Mutations in a nanobody designed against calpain-13

Target sequence, from calpain-13 (UniProt Q6MZZ7): TFKDETFPAADSSIGQKLLQEKRLSNVIWKRPQDLPGGPPHFILDDISRFDIQQGGAADCWFLAALGSLTQNPQYRQKILMVQSFSHQYAGIFRFRFWQCGQWVEVVIDDRLPVQGDKCLFVRPRHQNQEFWPCLLEKAYAKLLGSYSDLHYGFLEDALVDLTGGVITNIHLHSSPVDLVKAVKTATKAGSLITCATPSGPTDTAQAMENGLVSLHAYTVTGAEQIQYRRGWEEIISLWNPWGWGEAEWRGRWSDGSQEWEETCDPRKSQLHKKREDGEFWMSCQDFQQKFIAMFICSEI

Starting nanobody (VHH) sequence: QVQLVESGGGLVQPGGSLRLSCAASGFTSYSFRGYTLGWFRQAPGQGLEAVAAITHSGGRFYYADSVKGRFTISRDNSKNTLYLQMNSLRAEDTAVYYCAAHPGYATYNTDHYHYWGQGTLVTVSS

A model of the two together, with the target as the first chain:
């Protein structure tokens, strides 16, 4: 099986920042077939943002952009080529990124850094052994230099590196913004949409009492006007690349909130799916107060 | 109140070097370590241009294409100071240079930088 000498299964590929921060030594690298959980798959069923679960690198800026990319078939085909762990498998995988005005192919071996039997960084979706997100993260780490180079990057860079597109800045705290129209227009056009929270009380991402994560990037997945009492409210849906877990918005329009029980909108059951998968709704008013940046990345 | 004060500007001949400094003070809710920092410039009759930015962790950098390989951004969190080392200066680098800080996840988009210094003039001329 292939062994990549330019990005080896060694501490140099992880980088000193994460080795020190995570207090790691003698990190073990394994190919997916050497992990428990059954035969590995590159893609199992269909590609979904819910296949992604952030691990030990603070790379939400990349994973949020990737989450949005999963909804665009053209970018998915460009980035995620047909590959498998079975037919003509040699432990080699390849991906494409936009660099300096052209698409660049990045080749990796499939040895992933693990602790025990769990991936240290992006993890395969629980129980299904689907590895495209882990391998894509490794490829991006190779492109940037190491897994440590994924640690807190620029929001714009991931969007451009995945698309070659043009970024539109949406000013959340300035003049009124018709968020519902902007998000719907961008979604129909296949654009990537990400947003981010401000810094919290520390210099690391932390879950806050309201369920949002400070210093963190999210995917914007939708926006709607919804009937509420004697009028309409604007709501926006977001996906947290931490994946399934306990860090979800607890305010208005969150899962289990009174707003969902009180609305008479006929689309209620379509919009409100009670899943703990990192996706949630919030009012656009709360969104504009709690978030500091939003970007739309579109094809020219 | 966060205050940013630039220094180190001046007149320099083409091919020369300057080092700009930005002293930061007045942090209340966040330490200097939690801010993304950047250098921006405005030439006469031109709009504001992002020159370089550095993440709060100091691990990643943005550079405008026009300055890549010539300018180096750095930060010293123990001194609450941001630096821009400018080498191989050209006439087109003439501008007022501003230090700026962003209290959120890293971006180099000018519109998100909340705190700004007063600027320091750099003139590159024979």

Residues are numbered sequentially along each chain shown, without an antibody numbering scheme. All the structures and binding effects described here were computed, and none was measured.

In the starting model, all three of the nanobody's binding loops met the target. CDR1 lay against the target loop running from Ser199 to Asp203. CDR2 and CDR3 shared the stretch from Tyr152 to Asp157, which offered aromatic rings, backbone hydrogen bonds and acidic side chains. CDR3 also reached into a pocket lined by target Cys60, Trp61, Leu215 and His216, then crossed the strands bearing Asn169, His171, Ile292 and Phe295. Each trial mutated the best design so far, called the parent, and was compared with it.

1. The first trial combined A53S in CDR2 with H102N in CDR3. In the parent, Ala53 rested on target Phe154, and His102 lay against target Ile292. The variant was predicted to bind far worse, and the parent was kept. No reliable binding pose emerged, so the new contacts could not be read. Both mutations put a small polar side chain beside a hydrophobic target residue, which probably made for poorer packing, but their separate effects were unknown.

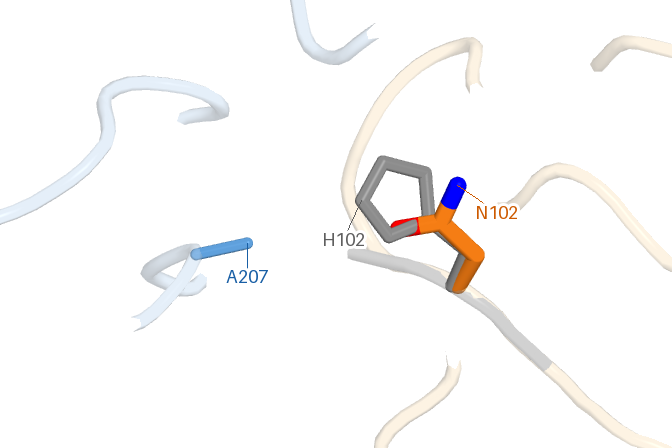
Close-up of H102N with target Ala207, the parent overlaid on the variant's pose, showing the old side chain in gray, the new one in orange and the target in blue. Dashes in these pictures mark polar contacts in a single prediction; only those that persist from model to model count as bonds in the text.

2. Y108N replaced a CDR3 tyrosine that packed against target Phe154 and Glu156, and that hydrogen-bonded to Asp157 through its side chain and to Glu156 through its backbone. The result was a large predicted loss, so Tyr108 stayed. The variant could not be placed on the target with confidence. Asparagine can form hydrogen bonds, but it was probably too short to reach Asp157, and it had no ring to lay against Phe154.

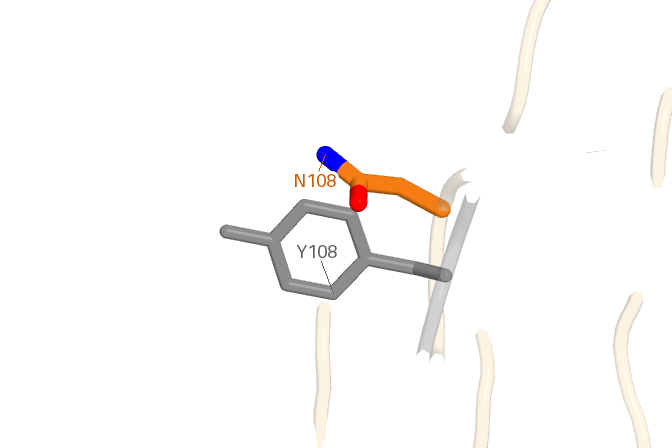
Close-up of Y108N, with the parent overlaid on the variant's pose.

3. A53S was next paired with Y108F, which kept the ring and removed the hydroxyl. Both original residues touched target Phe154, and that hydroxyl bonded to target Asp157. This variant was far inferior by the score and was dropped. Its position on the target was uncertain. The missing hydrogen bond may have mattered, but A53S had also been part of the first trial's predicted loss, so the cost could not be assigned to Y108F.

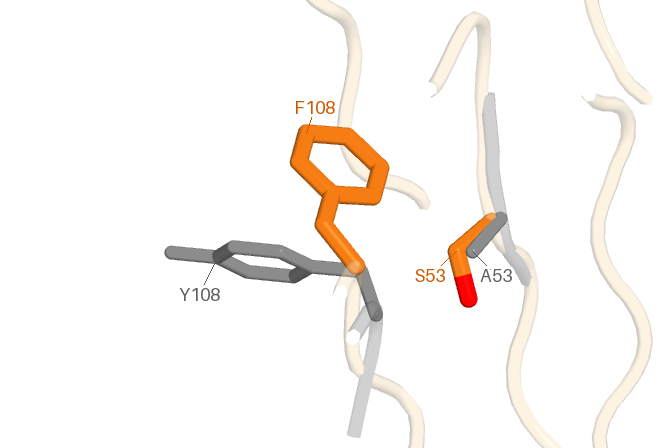
Close-up of Y108F and A53S, with the parent superimposed on the variant's pose.

4. N109L changed a CDR3 residue that lay against target Asn169 and Phe295 while its backbone bonded to Glu156. The mutation was predicted to impair binding and was not carried forward. Leu109 kept the backbone bond and the Phe295 contact, but leaned on Glu156 in place of Asn169. Other contacts shifted too, and binder Tyr105 lost its hydrogen bond to the backbone of target Ala58. A polar amide may have suited the space between Glu156 and Asn169 better than a hydrocarbon did.

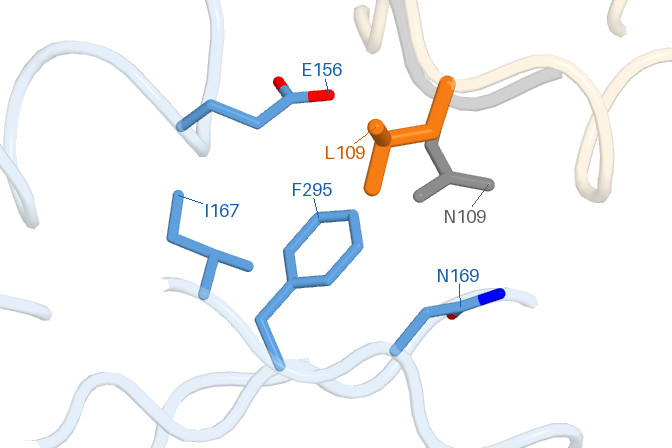
Close-up of N109L with target Glu156, Ile167, Asn169 and Phe295.

5. S31P in CDR1 was combined with H114D in CDR3. Neither original residue made a lasting contact with the target. The pair gave a predicted gain, and the variant became the parent. Asp114 packed against target His171 and hydrogen-bonded to it, while Pro31 only grazed Gly200 and Pro201. Nearby, binder His112 gained contact with target Ile170, and binder Asp111 lost its bond to Asn169. A carboxylate is a good partner for histidine, and proline may have stiffened CDR1, so either mutation could have contributed.

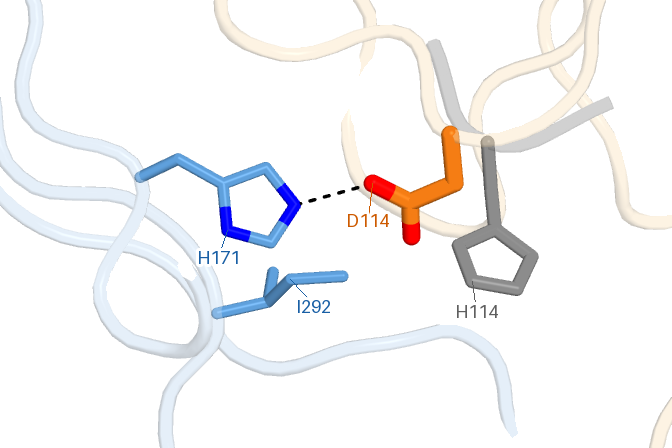
Close-up of H114D with target His171 and Ile292.

6. P31S restored the CDR1 serine, and Y62I changed CDR2. Pro31 had brushed target Gly200 and Pro201, whereas Tyr62 had packed against Phe154. Together the mutations were predicted to impair binding severely, and the parent stood. The model offered no dependable pose. A branched isoleucine may have been a poor substitute for an aromatic ring beside Phe154, although removing the proline could have added to the cost.

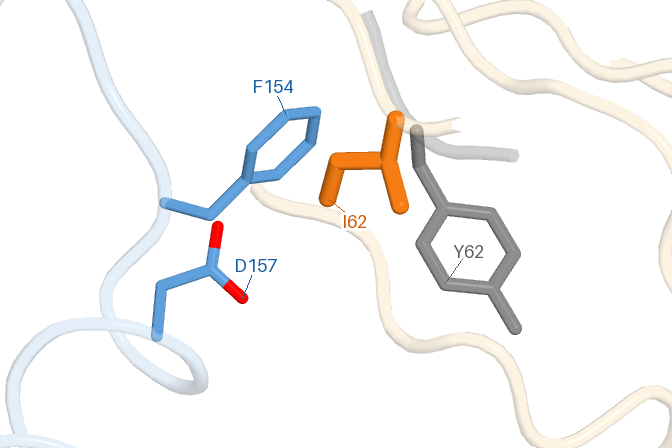
Close-up of Y62I with target Phe154 and Asp157.

7. P31S, at the same lightly touching position, was tried with Y105H. Binder Tyr105 occupied the pocket formed by target Cys60, Trp61, Tyr152, Leu155, Leu215 and His216, with its hydroxyl bonded to the backbone of Ala58. The variant was predicted to bind far worse and was set aside. It had no well-defined placement on the target. Histidine, being smaller and more polar, probably filled this largely hydrophobic pocket poorly, though its effect was not separated from that of P31S.

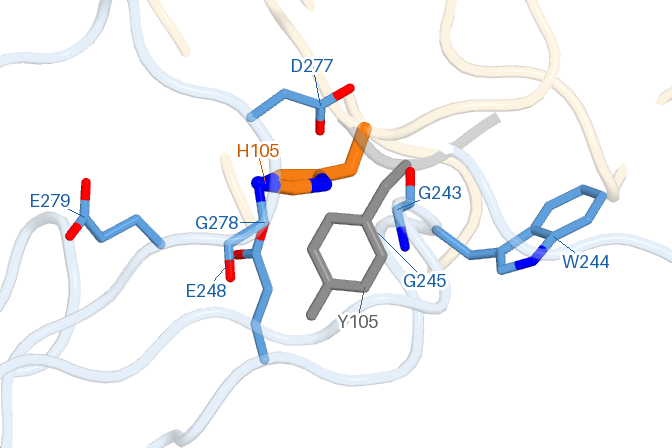
Close-up of Y105H, with the parent overlaid on the variant's pose and target residues including Trp244, Glu248, Asp277 and Glu279.

8. H56D in CDR2 accompanied P31S in this trial. While Pro31 only skimmed the target, His56 sat against Tyr152, Asp203 and Leu215 and bonded to the backbone of Asp203. A large predicted loss followed, leaving the parent unchanged. There was no trustworthy pose to inspect. Aspartate would have brought a negative charge close to target Asp203 while giving up the ring's packing, a plausible cause, with P31S again a possible contributor.

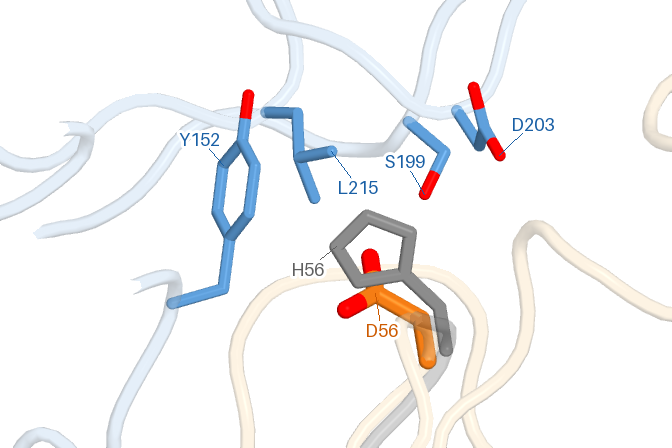
Close-up of H56D with target Tyr152, Ser199, Asp203 and Leu215.

9. G34T added a side chain to a CDR1 glycine whose backbone hydrogen-bonded to target Ser199. The variant was superior by the score and became the parent. Thr34 preserved the backbone bond, added a side-chain hydrogen bond to Ser199 and packed against Thr202 and Asp203. Binder Pro31 also settled against target Pro201, although contacts elsewhere were lost, including the bond from binder Tyr105 to Ala58. Threonine probably helped by filling space beside this polar loop with a small side chain able to bond to it.

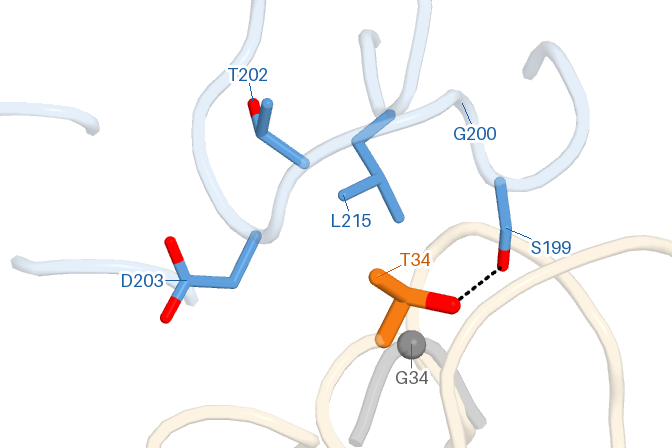
Close-up of G34T with target Ser199, Gly200, Thr202, Asp203 and Leu215.

10. A106F and D111Y introduced aromatic rings into CDR3. Ala106 had touched target Phe154 and shared a backbone hydrogen bond with Leu155, and in this parent Asp111 bonded to Asn169. The combination was far inferior by the score, and neither mutation was kept. No convincing complex was obtained. With its backbone held so close to the target, position 106 probably lacked room for phenylalanine, but Tyr111 could also have been responsible.

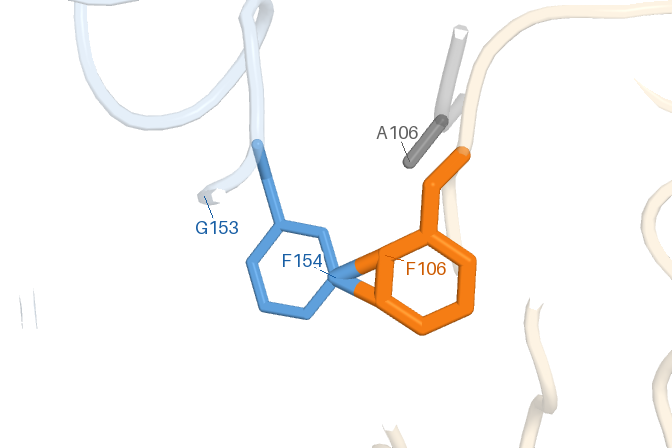
Close-up of A106F with target Gly153 and Phe154.

11. A106G was combined with H112M. The methyl group of Ala106 had rested on target Phe154, while His112 had bonded to Asn169 and lain against Asn169, His171 and Ala293. The pair was predicted to improve binding, and both mutations entered the parent. Gly106 gave up the Phe154 contact but kept the backbone bond to Leu155. Met112 lost the hydrogen bond, retained the histidine's packing partners and extended to Ile170 and Phe295. Among other shifts, binder Tyr105 regained its bond to Ala58. Flexible methionine may have fitted the partly hydrophobic strand surface more closely, and glycine may have eased a tight turn, but neither was tested alone.

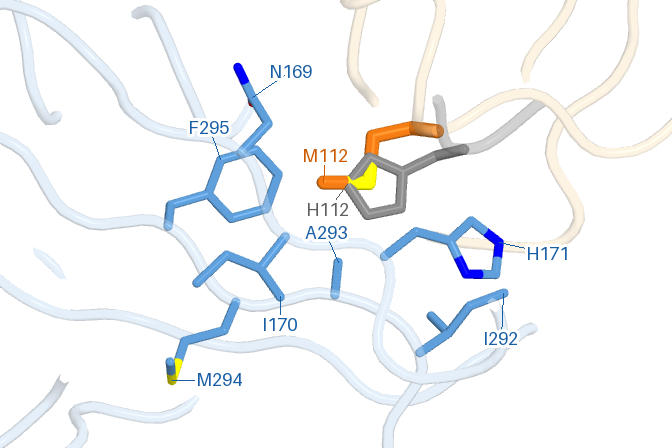
Close-up of H112M with target Asn169 to His171 and Ile292 to Phe295.

12. D111H altered a CDR3 residue that now made only glancing contact with target His171. Predicted binding was about the same, and the parent was retained. His111 packed against Asn169 and bonded to its backbone. However, binder Asn109 lost its backbone bond to target Glu156, and binder Met112 lost contact with Phe295. These changes may have roughly cancelled, which illustrates why a new contact has to be weighed against its neighbours.

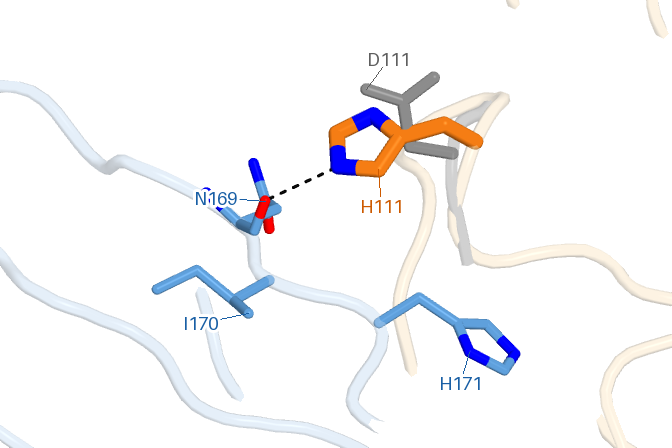
Close-up of D111H with target Asn169, Ile170 and His171.

13. I54V in CDR2 was tried with Y105F in CDR3. Ile54 scarcely reached target Phe154, whereas Tyr105 filled the pocket around Trp61 and bonded to the backbone of Ala58. The variant was roughly level with the parent by the score and did not replace it. Val54 remained marginal, and Phe105 kept all the pocket packing without the hydrogen bond. Unless the two mutations offset each other, the ring mattered more at position 105 than the hydroxyl did.

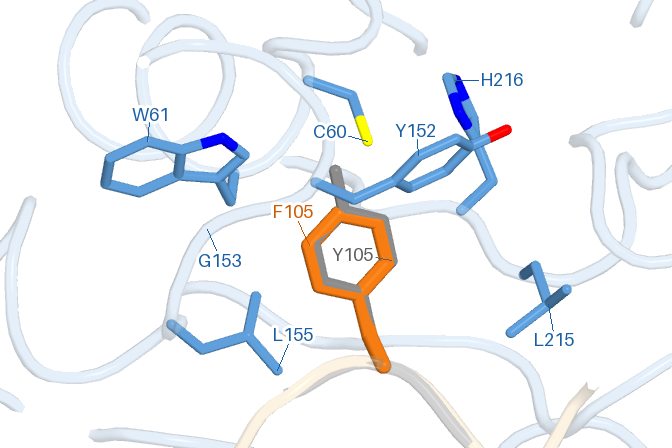
Close-up of Y105F with target Cys60, Trp61, Tyr152, Leu155, Leu215 and His216.

14. Y105E exchanged the same tyrosine, enclosed by target Trp61, Tyr152, Leu215 and their neighbours, for glutamate. This mutation was predicted to impair binding greatly, so Tyr105 remained. The modelled pose was too uncertain to show new contacts. Glutamate would have removed the aromatic surface and buried a charge among mostly hydrophobic residues. A preference for a large, mainly nonpolar ring would fit the glutamate, histidine and phenylalanine variants alike.

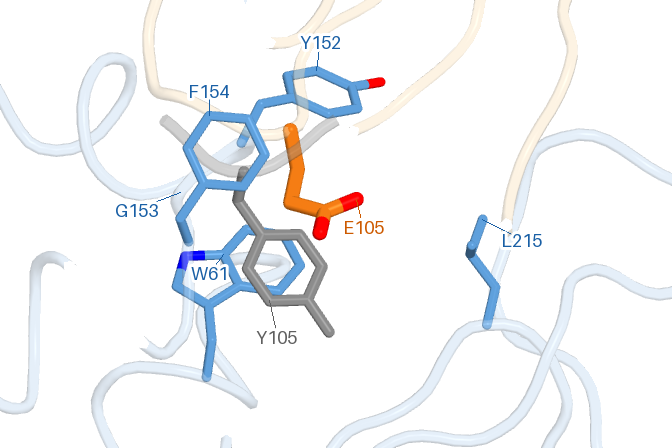
Close-up of Y105E with target Trp61, Tyr152, Gly153, Phe154 and Leu215, the parent overlaid on the variant's pose.

15. T55D and H56V changed adjacent CDR2 residues. Thr55 had packed against target Gly153 and Phe154, and His56 had contacted Tyr152, Asp203 and Leu215 while bonding to the Asp203 backbone. The predicted loss was large, and the parent was kept. Asp55 retained only Phe154, and Val56 only Leu215. In CDR1, Thr34 lost its side-chain bond to target Ser199 and Pro31 no longer packed against Pro201, although binder Arg60 gained contacts with Tyr152. Valine, like aspartate earlier, probably could not bridge Tyr152 and Asp203 as histidine did, and the new charge beside Phe154 may also have been costly.

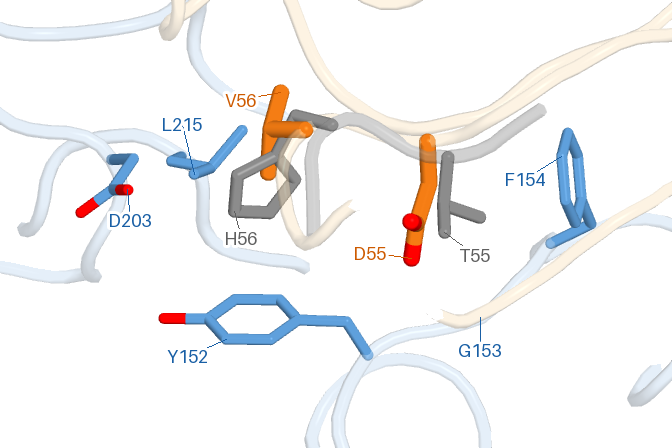
Close-up of H56V and T55D with target Tyr152, Gly153, Phe154, Asp203 and Leu215.

The best design overall came from trial 11 and carried S31P, G34T, A106G, H112M and H114D. It was predicted to bind far better than the starting nanobody, and its interface was modelled with confidence.

Final nanobody sequence: QVQLVESGGGLVQPGGSLRLSCAASGFTSYPFRTYTLGWFRQAPGQGLEAVAAITHSGGRFYYADSVKGRFTISRDNSKNTLYLQMNSLRAEDTAVYYCAAHPGYGTYNTDMYDYWGQGTLVTVSS

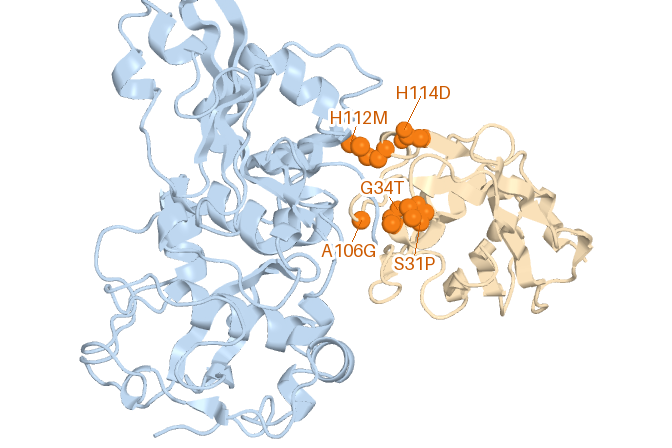
The whole final complex, with the target in pale blue, the binder in pale orange and the side chains that differ from the start as orange spheres.

At the centre of this site, the predictions favored a large aromatic ring at binder position 105, tyrosine or apparently phenylalanine, in the pocket around target Trp61. They also favored keeping target Phe154 surrounded by binder Ala53, Thr55, Tyr62 and Tyr108, of which only Tyr108 was tested alone. Target Asp157 was met by the Tyr108 hydroxyl and a salt bridge from binder Arg60, and a small residue at binder position 106 allowed backbone pairing with Leu155.

Toward the edges, the predictions favored a small hydrogen-bonding threonine at binder position 34 beside target Ser199, and polar asparagine over leucine at 109. With support only from paired mutations, they also favored proline at 31, histidine at 56, flexible methionine at 112 across the target's strands, and aspartate at 114 facing His171. Position 111 accepted aspartate or histidine. The clearest changes to avoid were an acidic residue at 105 and a short polar one at 108. The paired trials also cautioned against histidine at 105, bulk at 106, acidic residues at 55 or 56, loss of the ring at 62, and small polar replacements at 53 or 102.